# A nanobody against a DUF222 domain: what the interface asks for

Our target is a DUF222 domain-containing protein from Micromonosporaceae, and the binder is a nanobody, with both chains numbered sequentially from their first residue.

The target sequence: MTYLRGEALMPANVLHQPRVAFDAARTLVDVCAADDIFAWYGDQLAAVLGPSYQRDLLATRTELTRSQRVDIRNIETGKWRVKLEDVLRTRADIAERLHHLTQSATTRLARE

The starting nanobody: EVQLVESGGGLVQAGGSLRLSCVASGILVSNSVLAWYRQPPGNERDWVATIYRSITLYADSVKGRFTVSRDNAKNTLYLQMNSLEPEDTATYYCWDQNRKIWGQGTLVTVSS

Here is the predicted structure of the unmutated complex.
């Protein structure tokens, strides 16, 4: 599957981690506004990343609801993007699971 | 029809305690993201606490003094307020984040 040609070879199914983090962060913020999938997404996020991430998700939803800043969605997306990039840097094995969760969440959001 | 009915407000001396109740109908408190807000006289509503499942979040101004909880069997949300200060004087509102519905409020007055 993987062939060397000098330094690095990317398998056809290797995910681009910064893109995985960015897509997940953007989708996560959208999920905070979708009452019918919030509970499911929170449980899945905890299963992939750990229970502290479900607490962080609720904190983001609370900030999105209470904040008067016009850029609060961008702020929360940026915070999550950094958080997810950091975790993927040390736990690259979960990138595929996070990507699949993001795709599942996107599908559920579109049905609304 | 969804309704939230707060009770338990009153006059209390500084340093005292009070427990507020919010009885819900038309929703299940176990499945909802619920919050307490307060509106000091002549001011805007301020976020106090959020509860969802086993996760609780608090405004910095009330951490360590206030505890949000619920009783699923009575479909009731509680706010236990300890070490009350005159600055806690406000009308306290229960809020259903999912349905964007407010209760009527209950007045808490803390005298020095």

Every structure and every verdict on binding in this talk is computed, the verdicts coming from a predicted interface score; nothing here is measured.

## Along CDR2

The first mutant carries two mutations in the binder's CDR2, R53I and I55E. The interaction between the target and the R53I, I55E variant is predicted to suffer badly, so the starting design remains the current lead. In that lead, R53 forms a salt bridge with target D43, and I55 rests against target Q54, R55 and L58. With both changed, the model settles on no trustworthy pose. A likely reason is charge: isoleucine cannot pair with D43, though I55E may contribute too.

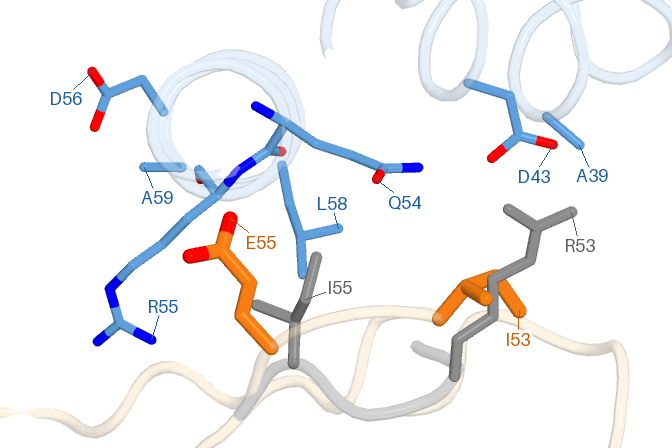
Close-up of I55E and R53I laid onto the earlier design's pose, with old side chains gray, new ones orange, and target residues including D43, R55 and L58 in blue. In every panel, a dashed line is a polar contact in that particular model; some don't hold up in repeat predictions, and the text doesn't count them.

Next come T50K and I55L, again both in CDR2. T50K with I55L, when placed in the current lead, is predicted to shift binding to the target strongly in the wrong direction, and neither is kept. T50 normally sits against target L58, with I55 close by on Q54, R55 and L58. The mutant gives no reliable placement to compare. I55L keeps a greasy side chain, so the charge that T50K brings next to L58 is the likelier problem, but the pair is not separated.

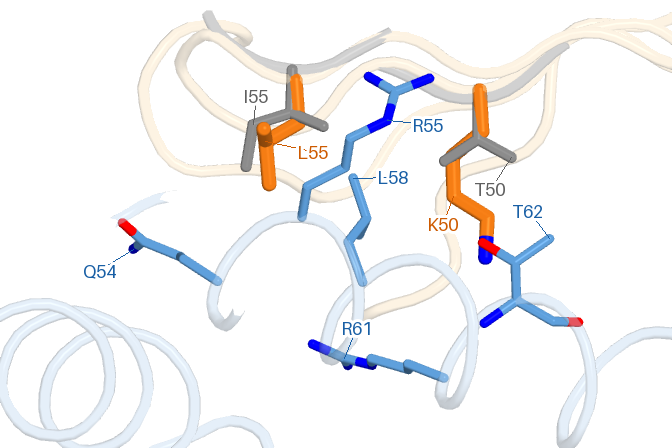
Close-up of I55L and T50K laid onto the earlier design's pose, with target Q54, R55, L58 and T62 among the residues drawn.

Another mutant pairs Y52M with L57F. Relative to the current lead, Y52M plus L57F is predicted to bind far worse, and the lead stands. Y52 lies on target F38 and L58, while L57 touches R55, L58 and A59. Once more the model loses confidence in how the chains meet. Methionine is greasy but not aromatic, which may matter opposite F38; the part played by L57F stays open.

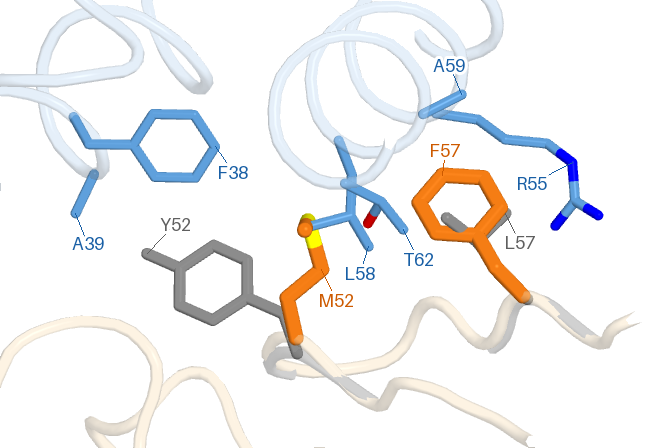
Close-up of L57F and Y52M laid onto the earlier design's pose, with target F38, R55, L58 and A59 among the residues drawn.

Now a mutant that spans two loops: I55T in CDR2 and N98R in CDR3. The interaction between the target and the I55T, N98R variant is predicted to suffer severely, and the lead is unchanged. I55 gives up its greasy side chain for a smaller, more polar one, which plausibly hurts beside L58. N98 starts out against target D35, where an added positive charge could even look attractive. With no dependable pose, the contacts cannot say what N98R does.

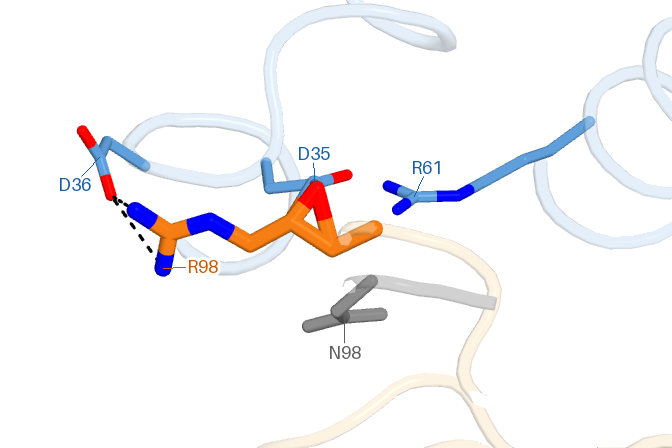
Close-up of N98R, with target D35, D36 and R61 drawn.

## CDR3 and target R61

W95N and Q97Y both fall in CDR3. W95N with Q97Y, when placed in the current lead, is predicted to shift binding unfavorably, by a plain margin, and is not carried forward. W95 rests on target T65, and N95 only grazes it. Q97 hydrogen-bonds to R61 and lies against it; Y97 keeps the touch, adds T65, but loses the hydrogen bond. Binder V33 even picks up F38, L58 and R61. Those gains do not appear to make up for the smaller residue at 95 and the lost polar link at 97.

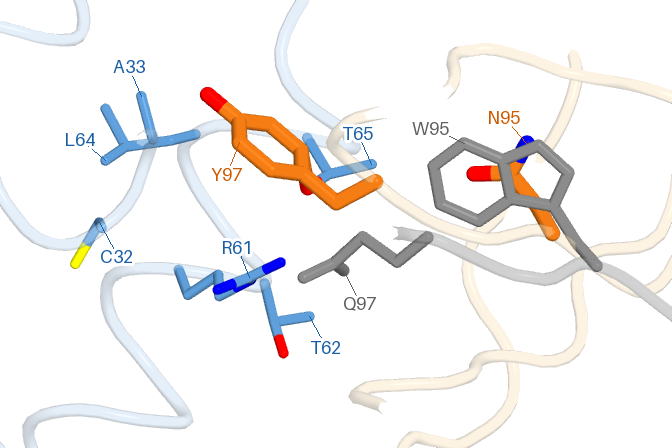
Close-up of Q97Y and W95N, with target R61, T62 and T65 among the residues drawn.

Then I55Q arrives together with Q97W. Relative to the current lead, I55Q plus Q97W is expected to bind far worse, so both are dropped. I55 loses its greasy character beside L58, and Q97 loses the side chain that hydrogen-bonds to R61. No believable arrangement of the mutant emerges, so the new contacts are unknown. Swapping greasy for polar at 55 is one plausible cause, and the two effects cannot be told apart here.

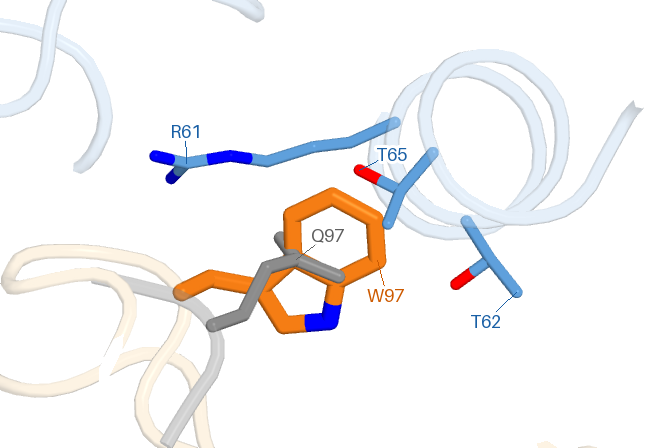
Close-up of Q97W, with target R61, T62 and T65 drawn.

The next mutant joins Y52W in CDR2 to Q97E in CDR3. The interaction between the target and the Y52W, Q97E variant is predicted to benefit, and this mutant becomes the current lead. W52 keeps Y52's contacts with F38 and L58 and extends to A39 and Q54. E97 trades a hydrogen bond to R61 for a salt bridge. A larger aromatic surface and a matched pair of charges both fit the result, with no telling how much each adds.

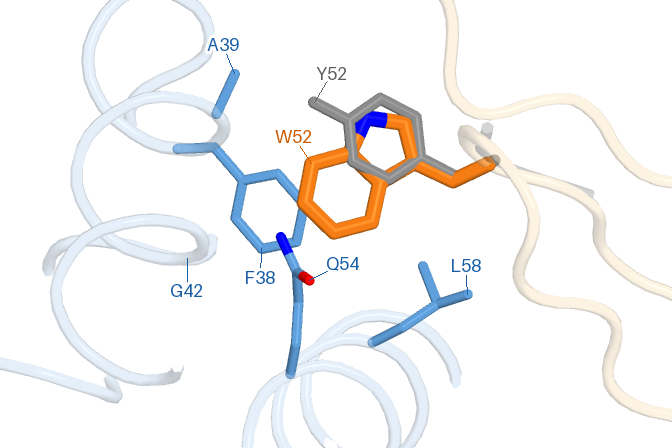
Close-up of Y52W, with target F38, A39, G42, Q54 and L58 drawn.

## The floor of CDR2

From this lead, T50Y and W52M are introduced together. T50Y with W52M, when placed in the current lead, is predicted to shift binding to the target heavily toward worse, and the lead holds. T50 sits on target L58, while W52 covers F38, A39, Q54 and L58. The model offers no firm pose for the mutant. Losing the aromatic ring at 52 is a reasonable suspect, and tyrosine's bulk at 50 may be another.

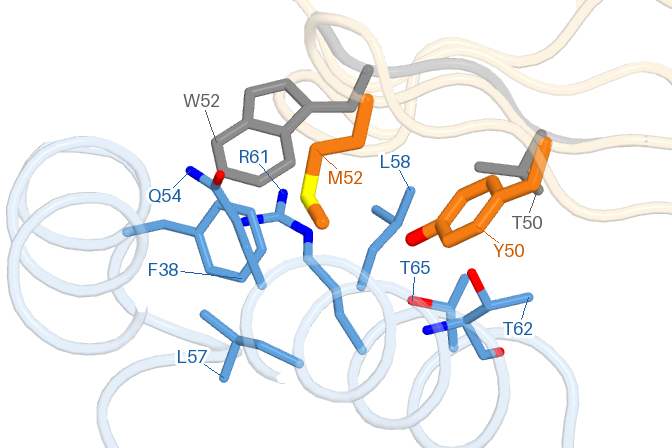
Close-up of W52M and T50Y laid onto the earlier design's pose, with target F38, Q54, L58 and T62 among the residues drawn.

Two mutations in CDR2 follow, T50S and T56L. Relative to the current lead, T50S plus T56L is predicted to bind worse, though not drastically, and neither is retained. S50 lets go of L58 and merely brushes T62. At 56, the hydrogen bond to target R55 comes from the binder's backbone, and it survives the change to leucine. Serine lacks threonine's methyl group, which may explain the lost contact with L58. The effect of the new side chain at 56 is not visible in the contacts.

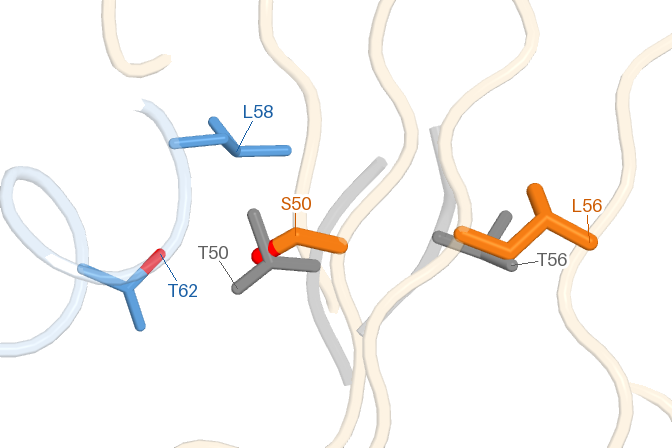
Close-up of T50S and T56L, with target L58 and T62 drawn.

L57N in CDR2 now meets E97Y in CDR3. The interaction between the target and the L57N, E97Y variant is predicted to suffer greatly, leaving the lead in place. L57 lies along target R55, L58 and A59, and E97 holds the salt bridge with R61. The pose becomes too uncertain to read. Tyrosine carries no negative charge for R61, and asparagine is a poor match for L58 and A59, so either change could do harm.

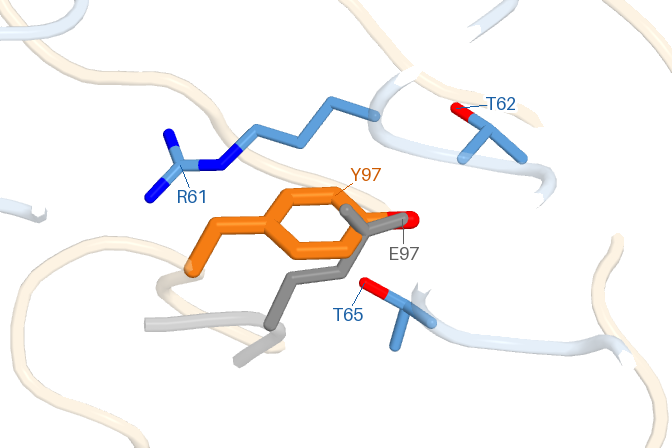
Close-up of E97Y, with target R61, T62 and T65 drawn.

T50D and L57M come next. T50D with L57M, when placed in the current lead, is predicted to shift binding far in the unfavorable direction, and the lead does not move. T50 leans on target L58; L57 covers R55, L58 and A59. Neither new side chain can be placed with confidence. Methionine stays greasy, so a charged aspartate facing L58 looks like the more probable fault, without L57M being cleared.

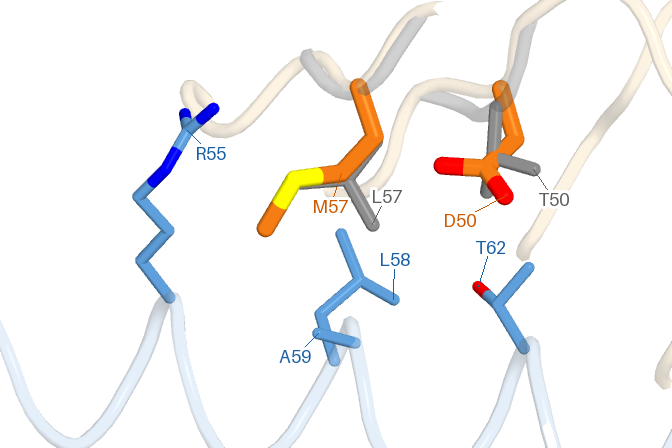
Close-up of L57M and T50D laid onto the earlier design's pose, with target R55, L58, A59 and T62 drawn.

## CDR1 joins, and the charged spots

V33Y brings CDR1 into play, alongside W52L. Relative to the current lead, V33Y plus W52L is predicted to bind far worse, and the lead stays. V33 touches target F38 and L58, next to W52 on F38, A39, Q54 and L58. The mutant's pose is not reliable. Leucine is greasy but has no ring to set against F38, which may be the cost; what tyrosine does at 33 remains unclear.

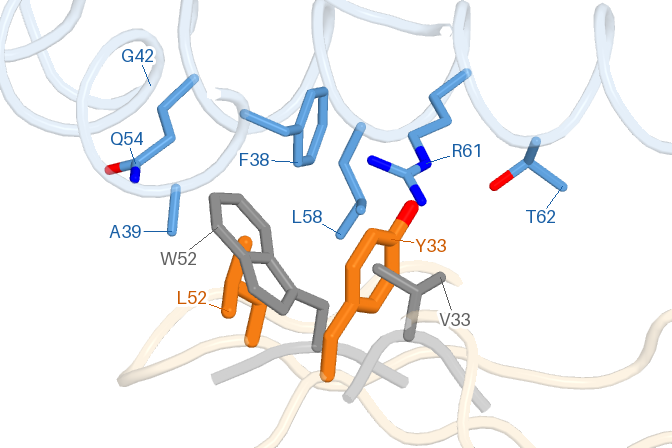
Close-up of W52L and V33Y, with target F38, A39, L58 and R61 among the residues drawn.

R53Y in CDR2 is combined with N98S in CDR3. The interaction between the target and the R53Y, N98S variant is predicted to suffer a large loss, so the lead keeps R53 and N98. Here the new contacts can be read. Y53 just skims A39, D43 and Q54, and the salt bridge with D43 is gone. S98 sits against D35 and hydrogen-bonds to R61, where N98 made only faint contact with either. The missing charge at 53 is therefore the likelier cause.

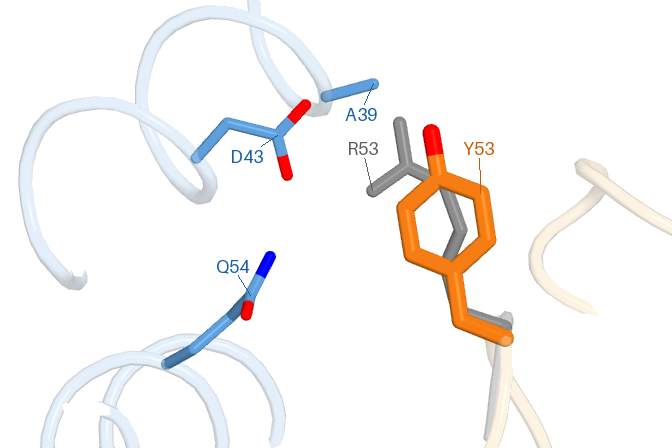
Close-up of R53Y, with target A39, D43 and Q54 drawn.

L57F returns, this time with E97L. L57F with E97L, when placed in the current lead, is predicted to shift binding very unfavorably, and neither goes forward. L57 supplies contacts with target R55, L58 and A59, and E97 the salt bridge with R61. No settled pose replaces them. Leucine cannot answer R61's charge, which probably counts against E97L, while phenylalanine's larger size at 57 may add to the trouble.

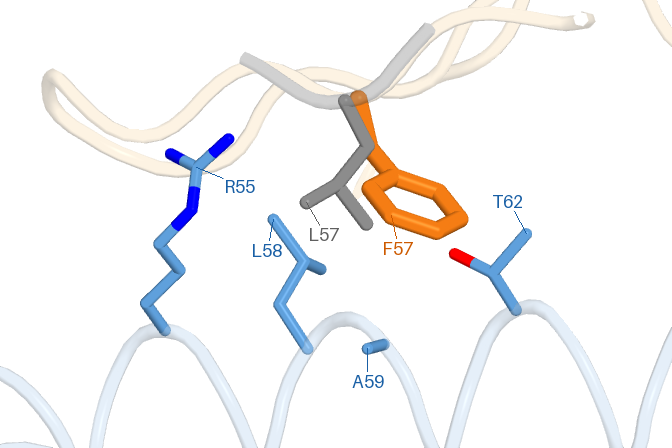
Close-up of L57F, with target R55, L58, A59 and T62 drawn.

W52N is joined by K100S, further along CDR3. Relative to the current lead, W52N plus K100S is expected to bind far worse, and the lead remains. W52 covers F38, A39, Q54 and L58, whereas K100 has no steady contact with the target in this lead. The model cannot place the mutant convincingly. Replacing a broad aromatic with small, polar asparagine is the more natural explanation, and the contacts give no reason to blame K100S.

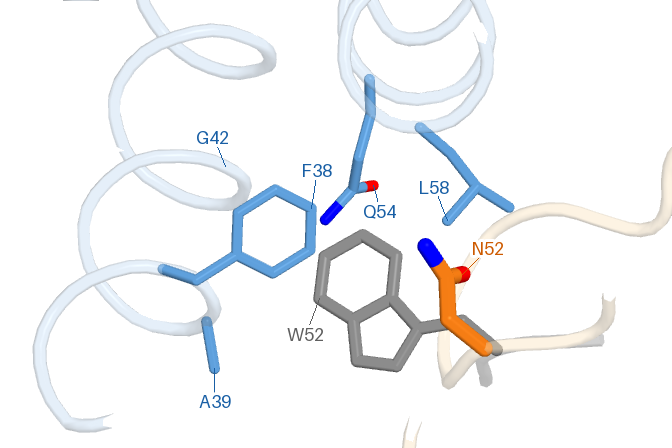
Close-up of W52N laid onto the earlier design's pose, with target F38, A39, Q54 and L58 among the residues drawn.

T56I in CDR2 now travels with N98S in CDR3. The interaction between the target and the T56I, N98S variant is predicted to benefit, and the pair enters the current lead. I56 keeps the backbone hydrogen bond to target R55. S98 turns faint contact into hydrogen bonds with both D35 and R61, and E97 now rests against R61 as well as pairing with it. Serine's small polar side chain may suit this charged corner, but T56I is not ruled out as a contributor.

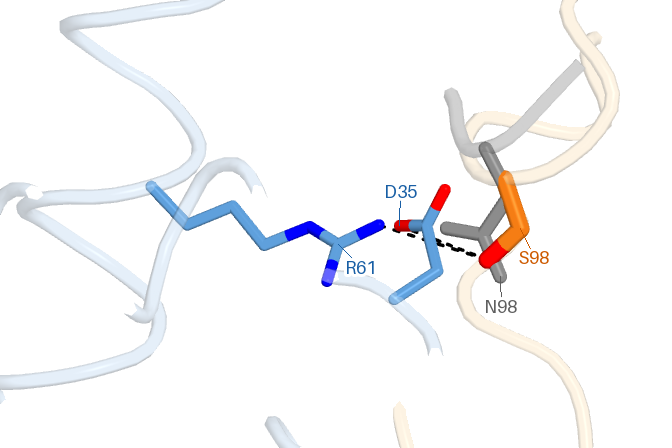
Close-up of N98S, with target D35 and R61 drawn.

## Position 33 and its neighbors

Two CDR1 mutations follow, V29S and V33L. V29S with V33L, when placed in the current lead, is predicted to shift binding favorably, and both are carried forward. Residue 29 has no steady contact before or after. L33 sits firmly on L58 and R61, where V33 made only light contact. K100 gains a salt bridge with D35, though it also lies near the like charge of R61, while S98 loses its contacts with D35 and E97 its packing against T65. Leucine's larger greasy surface is a plausible source of the gain.

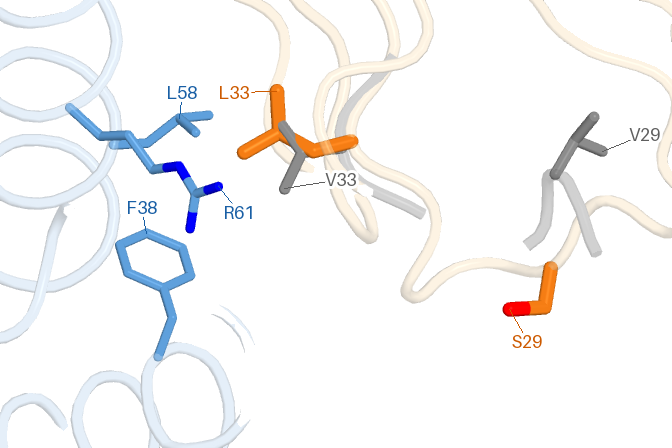
Close-up of V33L and V29S, with target F38, L58 and R61 drawn.

On this lead, L33Q is paired with W52Y. Relative to the current lead, L33Q plus W52Y is predicted to bind worse, by a plain margin, and both are set aside. Q33 still touches L58 and gains a hydrogen bond to R61. Y52 holds F38 and L58 but gives up A39 and Q54. S98 regains a hydrogen bond to D35, yet K100 loses its salt bridge there. The smaller aromatic surface at 52 is one likely cost, alongside the less greasy residue at 33.

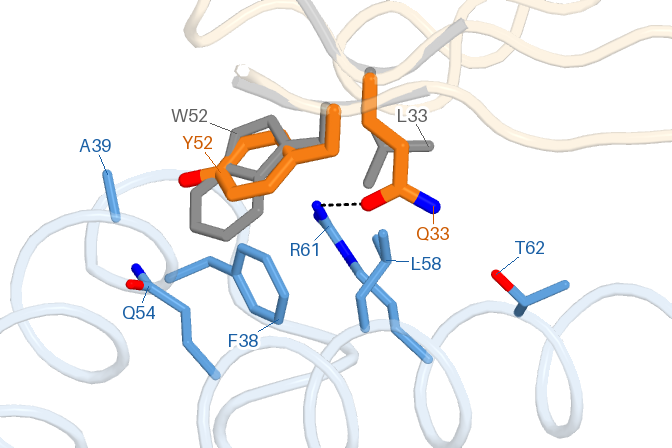
Close-up of W52Y and L33Q, with target F38, A39, Q54, L58 and R61 among the residues drawn.

L33R in CDR1 is tried next with L57V in CDR2. The interaction between the target and the L33R, L57V variant is predicted to suffer heavily, so neither mutation is kept. R33 forms a salt bridge with D35 and still touches L58 and R61, but K100 loses its own salt bridge with D35. V57 keeps L58 and A59 and drops R55. R33 also places a positive charge near that of R61, a probable penalty, while the smaller side chain at 57 may cost something too.

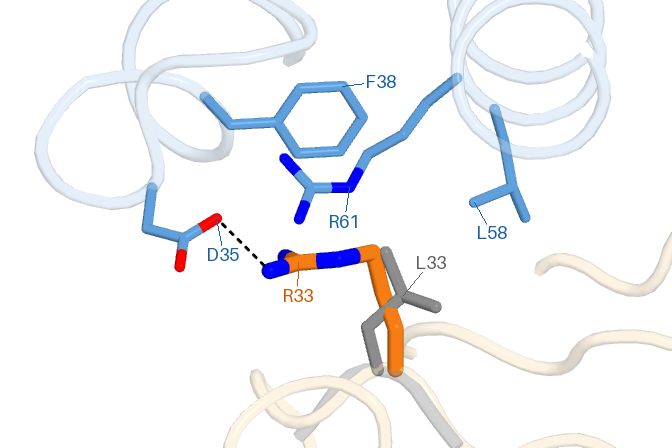
Close-up of L33R, with target D35, F38, L58 and R61 drawn.

The overall best design therefore carries V29S, V33L, Y52W, T56I, Q97E and N98S, and it is predicted to bind far better than the start: EVQLVESGGGLVQAGGSLRLSCVASGILSSNSLLAWYRQPPGNERDWVATIWRSIILYADSVKGRFTVSRDNAKNTLYLQMNSLEPEDTATYYCWDESRKIWGQGTLVTVSS

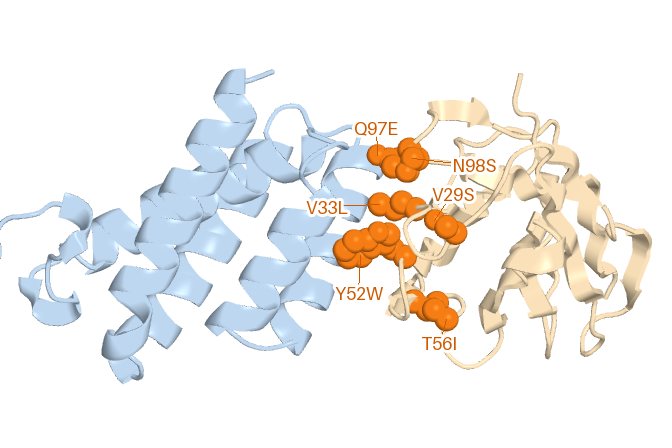
The whole final complex, with the target pale blue, the binder pale orange, and the side chains that differ from the start shown as orange spheres.

## What this target wants from a binder

The predictions favor a greasy center bordered by matched charges. At 52, they favor a broad aromatic: tryptophan appears in a gain, tyrosine seems to do less well, and methionine, leucine and asparagine all sit in mutants that fall far behind. Positions 55 and 57 seem to want their original isoleucine and leucine against L58 and its neighbors. Every replacement there loses, though always with a partner mutation, so even the conservative swaps are not settled individually.

At 50, threonine is the safest choice; serine, lysine, aspartate and tyrosine all appear in losing pairs. At 33, leucine looks best, with glutamine and arginine losing despite new polar contacts to the target, and tyrosine also in a losing pair.

For charge, keep R53 opposite D43, and favor glutamate at 97 opposite R61. Tyrosine, tryptophan and leucine at 97 all accompany losses. K100 can pair with D35 in the final design, but its worth is not isolated. Serine at 98 shows up in both a gain and a heavy loss, so it is acceptable in the right setting rather than proven helpful. The same caution covers isoleucine at 56, where the backbone makes the visible contact, and serine at 29, which touches nothing steadily.

What to avoid, on these predictions, is a charged residue at 50 facing L58, loss of the ring at 52, and any residue at 53 or 97 that leaves D43 or R61 without its partner.